Client: What surface of the target does the binder cover?

Consultant: A mostly helical face of a histidine-containing phosphotransfer protein from Apioideae, where a hydrophobic patch lies beside acidic side chains. Structures and outcomes here are all computed, with each effect judged from a modelled interface rather than measured.

Client: Here is the target: MEAMNQLQQQYVDYLSSLYREGLLEKQFLNIQKLQDENHPQFVREVLTLYFDDSERLLHTLDTALNQTDVDYAQVHHSALDIYESSLSFGTQRVQNVCVTFRSCYYAKDLDGCLRCLQQLKDEYYLVKGKLQTLLTLEQQIVAAGGSMPIVE

And the starting binder, a 64-residue minibinder and our initial baseline: DEEEEEIIKQARAILKVIKRYMKYYGNGEFFESFYKLDKMLDKGDSEAVEEFFKILKEIFSIIQ

This is the structural model for those sequences.
Amino acid sequence: MEAMNQLQQQYVDYLSSLYREGLLEKQFLNIQKLQDENHPQFVREVLTLYFDDSERLLHTLDTALNQTDVDYAQVHHSALDIYESSLSFGTQRVQNVCVTFRSCYYAKDLDGCLRCLQQLKDEYYLVKGKLQTLLTLEQQIVAAGGSMPIVE
Amino acid sequence: DEEEEEIIKQARAILKVIKRYMKYYGNGEFFESFYKLDKMLDKGDSEAVEEFFKILKEIFSIIQ
Repeated sequence: MEAMNQLQQQYVDYLSSLYREGLLEKQFLNIQKLQDENHPQFVREVLTLYFDDSERLLHTLDTALNQTDVDYAQVHHSALDIYESSLSFGTQRVQNVCVTFRSCYYAKDLDGCLRCLQQLKDEYYLVKGKLQTLLTLEQQIVAAGGSMPIVE
Repeated sequence: DEEEEEIIKQARAILKVIKRYMKYYGNGEFFESFYKLDKMLDKGDSEAVEEFFKILKEIFSIIQ
């Protein structure tokens, strides 16, 4: 009981820190609200799809920006897809880089686009690692027989 | 109901990611399922959210 209460407090503190640091914004809570007894792996499952899809899109952006003749329409569409996913999952720092990136590819500023792509990768992999830790904490609470605390 | 509308809004947002993933890794095998789900979500069908979870589970059984 006391060990599970410490795990739950650790989870609350960790998730609260992600909001405070601007890694997550409140849309992430809406993802968590869909998880229930009938769908106990929901957050893990949709985050898996978000990660796989985001990494494919980052690869597409990298390939497109390193072509001799850059296809800025493809850059636009792939970056917009990353932005829309980041809104849906509440990954706020990724969202912010996407806004800056848009200015660069609208201007066809290749050097700016390459810098923004690196920033996008940096922020994406940062929040991915944080979310994987959050899922590990969730797993530890469930394994101890506890329920997930709500962080609002 | 406002809570149900918010859940439907969330399901639609997540569904965009799911469709994009399956478009690149699938052979179109979920196209009819996504079409039906879109129609259910558009109408606010009371079974739309459960259908969303059902399709998600089917997709996960394949990609594991």

What happens with binder arginine 20 to tryptophan, tyrosine 24 to phenylalanine, tyrosine 25 to leucine and leucine 56 to isoleucine?

Consultant: In helix 1, Arg20 forms salt bridges with target Asp53 and Asp81 and a hydrogen bond with Ser85, while both tyrosines rest on target Arg56. Leu56, in helix 3, touches target Phe42 and Val46. The variant is predicted to bind far worse. The binder sits differently, with Trp20 against target Leu49, Tyr50 and Phe89, Phe24 against Leu49 and Asp53, and the other changed residues off the interface. Losing the salt bridges may contribute, but no change is isolated.

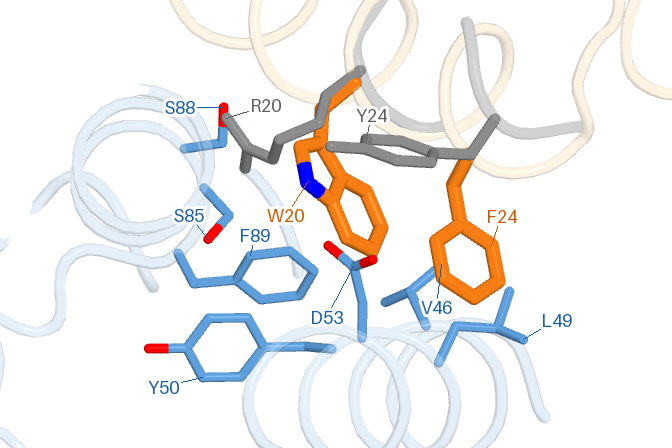
Arginine 20 to tryptophan and tyrosine 24 to phenylalanine near target Leu49, Tyr50, Asp53 and Phe89, with the old binder overlaid on the new pose, old side chains gray, new ones orange and target residues blue. In every panel, a dashed line is a polar contact in that particular model; a bond that most other predictions lack is treated as absent in the text.

Client: How about tyrosine 21 to glutamate, tyrosine 24 to tryptophan, phenylalanine 52 to asparagine and leucine 56 to methionine?

Consultant: Tyr21 lies against target Leu49 and Asp52, Tyr24 against Arg56, and binder Phe52 and Leu56 against target Phe42. This set underperforms badly in silico. No reliable placement emerges, so explanations are tentative: Glu21 could repel target Asp52, and Asn52 gives up hydrophobic surface.

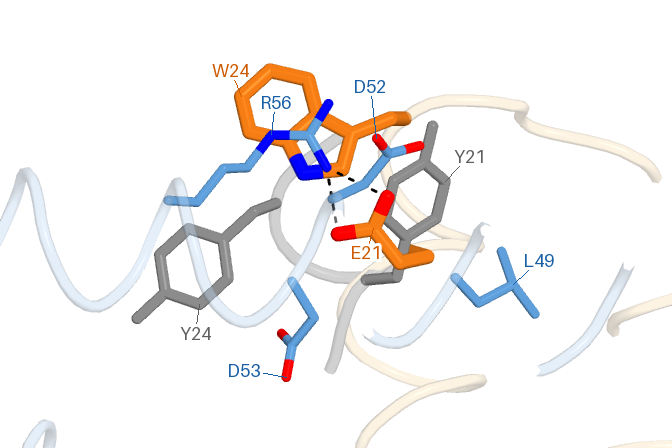
Tyrosine 21 to glutamate and tyrosine 24 to tryptophan, with target Leu49, Asp52, Asp53 and Arg56.

Client: And isoleucine 7 to leucine with valine 17 to leucine?

Consultant: Both are in helix 1, Ile7 touching target Leu34 and Val17 touching Asp53, Ser85 and Phe89. Predicted binding is about the same, so the baseline stays. Leu7 keeps its partner, and Leu17 trades target Ser85 for Leu49 and Tyr50. Binder Ile14 loses target Val46, so gains and losses may cancel.

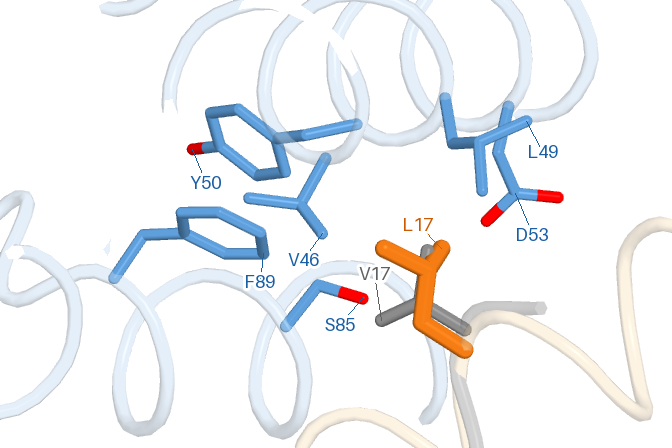
Valine 17 to leucine among target Leu49, Tyr50, Asp53 and Phe89.

Client: What about valine 17 to isoleucine alone?

Consultant: Again the valine starts against target Asp53, Ser85 and Phe89. Affinity is expected to be essentially unchanged, and the change is not kept. Ile17 meets target Leu49, Asp53 and Phe89, and binder Lys16 pairs with target Glu84. The site seems to accept a larger aliphatic group without rewarding it.

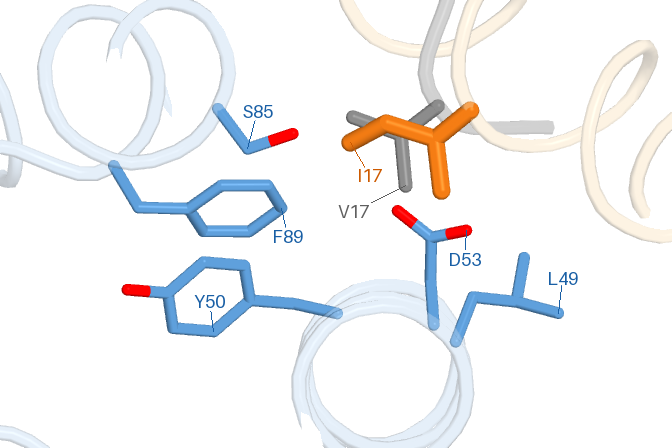
Valine 17 to isoleucine beside target Leu49, Asp53, Ser85 and Phe89.

Client: Alanine 13 to arginine?

Consultant: This helix 1 alanine only grazes target Ser88. The variant is predicted to bind better and becomes the baseline. Arg13 lies against Ser88 and hydrogen-bonds to target Gln27 and the backbone of Leu87. Its long side chain probably reaches polar partners that a methyl group cannot.

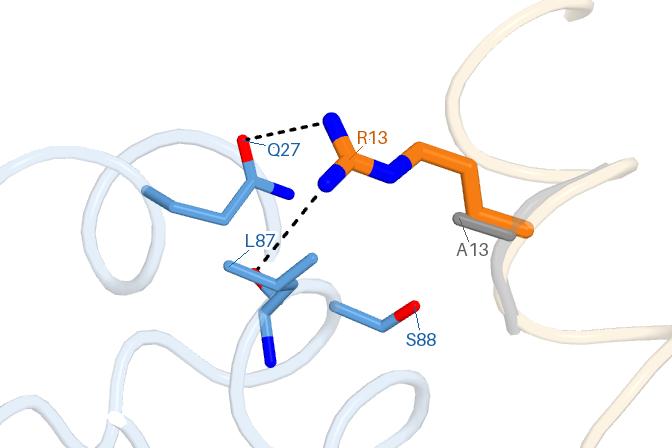
Alanine 13 to arginine, with target Gln27, Leu87 and Ser88.

Client: What of isoleucine 7 to phenylalanine with phenylalanine 60 to lysine?

Consultant: Ile7 contacts target Leu34, and Phe60, in helix 3, now lies over target Arg44, Glu45 and Thr48. The pair is expected to reduce affinity. Phe7 still meets Leu34, while Lys60 forms a salt bridge with Glu45 but leaves the other neighbours. An exposed ion pair may not repay the lost packing, though the bulkier Phe7 could also be responsible.

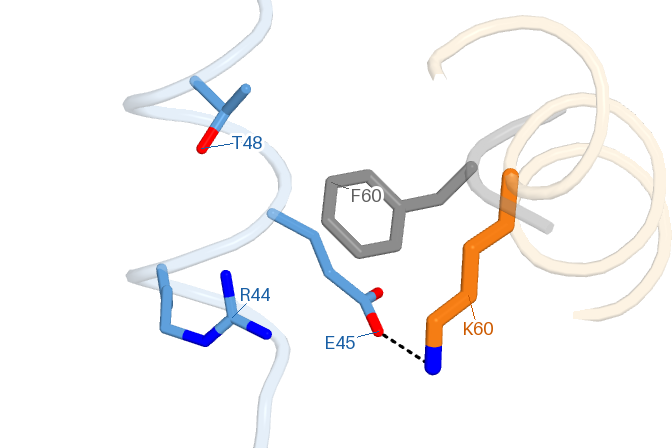
Phenylalanine 60 to lysine beside target Arg44, Glu45 and Thr48.

Client: And arginine 20 to leucine by itself?

Consultant: Arg20 links to target Asp53, Asp81 and Ser85 and rests on Leu57. The variant is predicted to bind much worse. The binder takes another pose, with Leu20 against target Leu49 and Phe89. As the only change, it shows that the arginine matters, probably because its charge and hydrogen bonding fix the helix against the acidic patch.

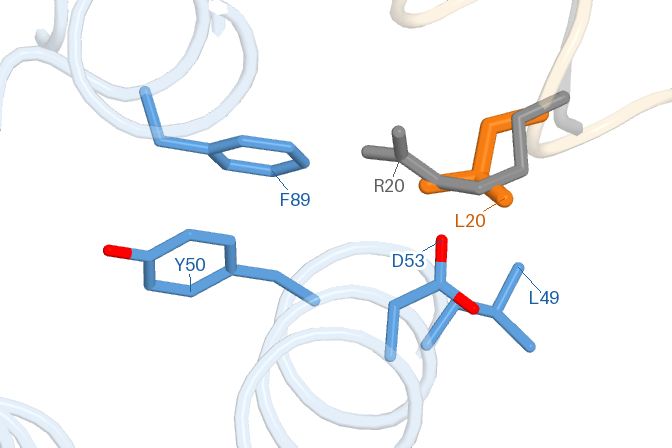
Arginine 20 to leucine near target Leu49, Tyr50, Asp53 and Phe89, with the old binder overlaid on the new pose.

Client: Suppose we take glutamate 6 to serine, isoleucine 7 to valine, arginine 20 to isoleucine and phenylalanine 53 to tyrosine?

Consultant: Glu6 brushes target Asn30, Ile7 meets Leu34, Arg20 holds the aspartates, and binder Phe53 sits against target His39 and Phe42. A large reduction in affinity is expected. In a different pose, Ile20 touches target Leu49 and the other new residues find no lasting partner. Losing the arginine could be explanation enough, although the other changes may add to it.

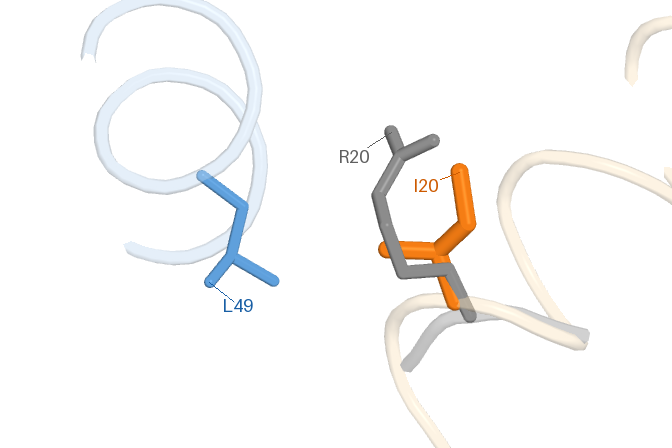
Arginine 20 to isoleucine near target Leu49, with the old binder overlaid on the new pose.

Client: How do lysine 54 to glutamate and phenylalanine 60 to valine fare?

Consultant: Both are in helix 3, where Lys54 has no consistent target partner and Phe60 covers target Arg44, Glu45 and Thr48. The variant outperforms the baseline in silico and replaces it. Val60 keeps Glu45 and Thr48, while Glu54 stays off the interface. Binder Arg20 gains a hydrogen bond to the backbone of target Asp81, and Val17 reaches Leu49. A compact side chain at 60 may let the helices settle differently, but neither change can be credited separately.

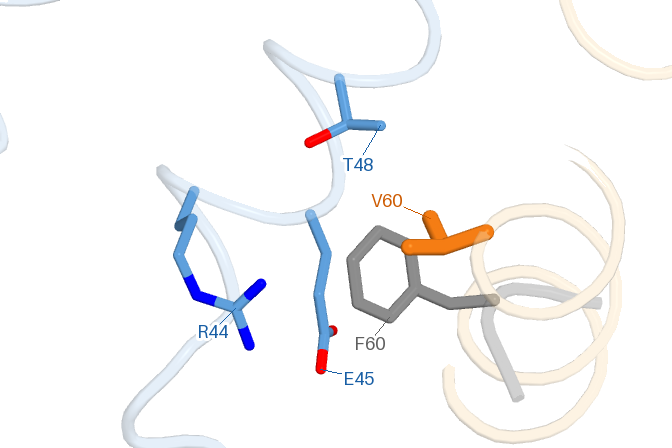
Phenylalanine 60 to valine, with target Arg44, Glu45 and Thr48.

Client: What about tyrosine 24 to phenylalanine, glutamate 50 to leucine, phenylalanine 53 to tyrosine and isoleucine 59 to threonine?

Consultant: Tyr24 rests on target Arg56. In helix 3, Glu50 hydrogen-bonds to target His39, Phe53 meets His39 and Phe42, and Ile59 skims Leu49. The combination is predicted to bind worse. The pose shifts: Phe24 keeps Arg56, Tyr53 moves to target Leu34, and Leu50 and Thr59 lose touch. Binder Arg13 also lets go of target Gln27. The lost hydrogen bonds may share the blame.

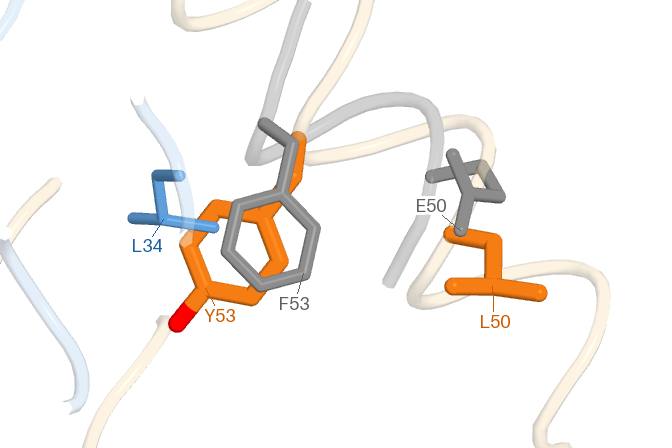
Phenylalanine 53 to tyrosine and glutamate 50 to leucine, with target Leu34 and the old binder overlaid on the new pose.

Client: Arginine 13 to glutamine with isoleucine 18 to aspartate?

Consultant: Arg13 bonds to target Gln27 and the Leu87 backbone, and Ile18 lightly touches target Leu49. In silico, this variant underperforms by a wide margin. It has no dependable pose. Glutamine has less reach, and aspartate puts a charge near a hydrophobic surface, so either could be at fault.

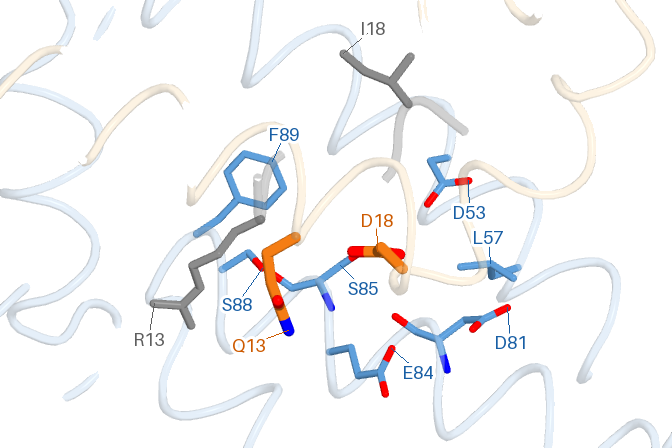
Arginine 13 to glutamine and isoleucine 18 to aspartate, overlaid on the baseline pose, with target Asp53, Asp81, Glu84, Ser88 and Phe89.

Client: What does valine 17 to isoleucine do on this baseline?

Consultant: Val17 now touches target Leu49 and Asp53. The variant is predicted to bind about equally well, and the baseline stands. Ile17 adds target Ser85 and Phe89, so extra contact need not bring a predicted benefit.

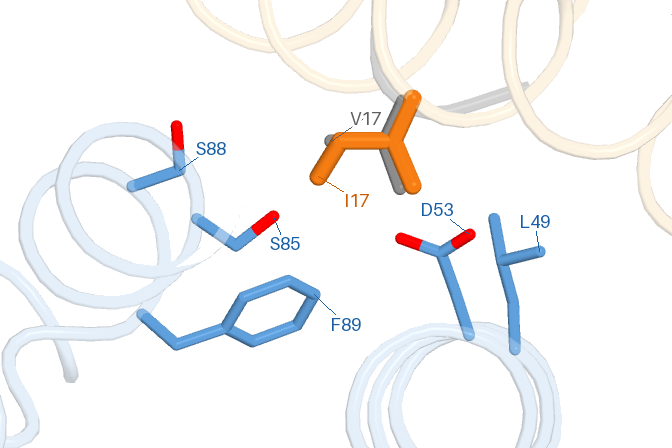
Valine 17 to isoleucine among target Leu49, Asp53, Ser85 and Phe89.

Client: And isoleucine 18 to threonine with isoleucine 63 to lysine?

Consultant: Ile18 grazes target Leu49, while Ile63, late in helix 3, lies on target Thr48, Leu49 and Asp52. These changes are expected to reduce affinity. Thr18 meets Leu49, and Lys63 leaves it, forming a salt bridge with Asp52. Binder Tyr21 loses its hydrogen bond to that aspartate. Both changes make the surroundings of target Leu49 more polar, which plausibly costs more than the ion pair returns.

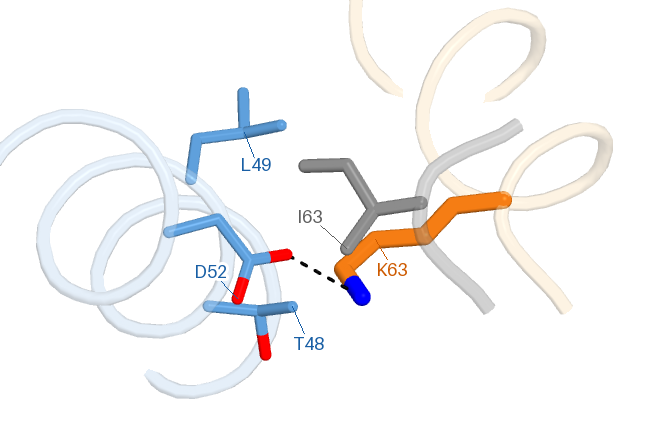
Isoleucine 63 to lysine beside target Thr48, Leu49 and Asp52.

Client: Leucine 37 to alanine?

Consultant: Leu37 sits in helix 2, with no regular target contact. The variant is predicted to bind far worse. Ala37 has no partner either, yet the pose shifts and binder Gln10 rearranges its hydrogen bonds. The contacts don't explain so large an effect; perhaps the leucine supports the binder's own fold.

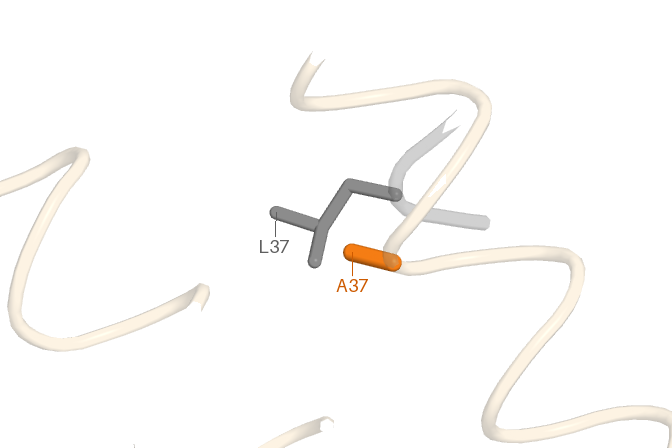
Leucine 37 to alanine, with no target residue near enough to draw.

Client: Glutamate 6 to aspartate?

Consultant: Glu6, early in helix 1, just brushes target Asn30. Expected affinity holds about level, and the change is not adopted. Asp6 makes the same glancing contact with the same charge, so length seems to matter little here.

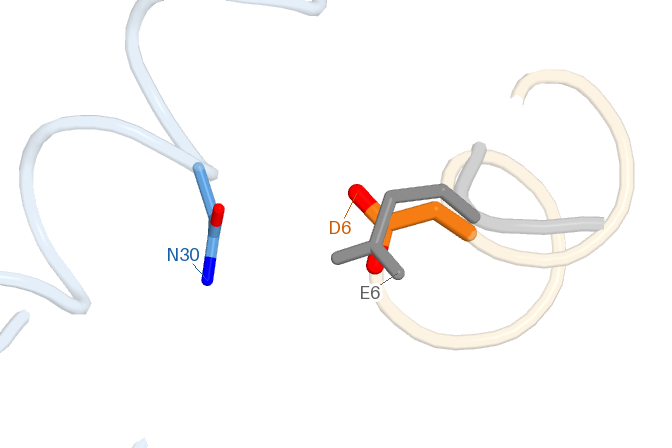
Glutamate 6 to aspartate near target Asn30.

Client: What about isoleucine 14 to leucine, valine 17 to isoleucine, isoleucine 18 to valine and tyrosine 21 to histidine?

Consultant: Along helix 1, Ile14 touches target Ile31 and Val46, Val17 touches Leu49 and Asp53, and Ile18 skims Leu49. Tyr21 lies on target Leu49 and Asp53 and hydrogen-bonds to Asp52. The set is expected to enhance affinity and becomes the baseline. Leu14 trades Val46 for target Phe89, and Ile17 adds Ser85 and Phe89. Val18 still skims Leu49, which is also His21's remaining partner. Binder Arg13 gives up target Gln27 and settles against Glu84 and Leu87. A better fit around Phe89 is plausible, but Ile17 alone makes little difference, so the benefit presumably involves its companions.

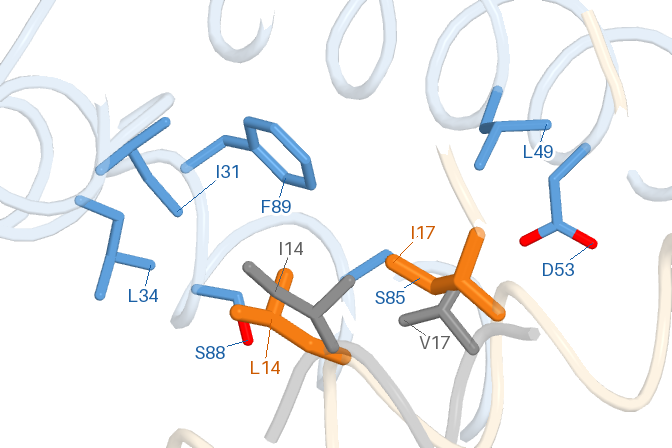
Valine 17 to isoleucine and isoleucine 14 to leucine, with target Ile31, Leu49, Asp53, Ser85 and Phe89.

Client: Which design comes out best overall?

Consultant: That one, which is predicted to bind far better than the start, with a confidently modelled interface. It carries Arg13, Leu14, Ile17, Val18, His21, Glu54 and Val60: DEEEEEIIKQARRLLKIVKRHMKYYGNGEFFESFYKLDKMLDKGDSEAVEEFFEILKEIVSIIQ

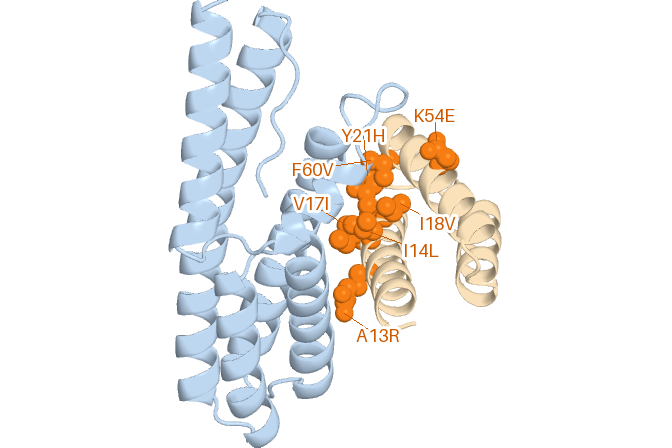
The final complex, with the target pale blue, the binder pale orange and side chains that differ from the start as orange spheres.

Client: So what does this target want from a binder?

Consultant: The predictions favor arginine at binder position 20, facing target Asp53, Asp81 and Ser85, and another at 13, reaching toward target Leu87. They favor aliphatic side chains at 14 and 17, over target Ile31, Leu49 and Phe89, with some latitude in size at 17. Alongside, binder Lys16 pairs with target Glu84, His21 meets Leu49 and Tyr24 rests on Arg56.

On helix 3, the best design sets Phe53 against target Leu34 and pairs Lys57 with target Asp36, while hydrophobic Val60 and Ile63 cover target Leu49.

The predictions argue against hydrophobic replacements for binder Arg20 and against trimming Leu37 to alanine, even though it lies off the interface. Less firmly, since these changes come in combinations, they discourage polar or charged replacements at binder positions 18, 60 and 63, even where a new salt bridge forms.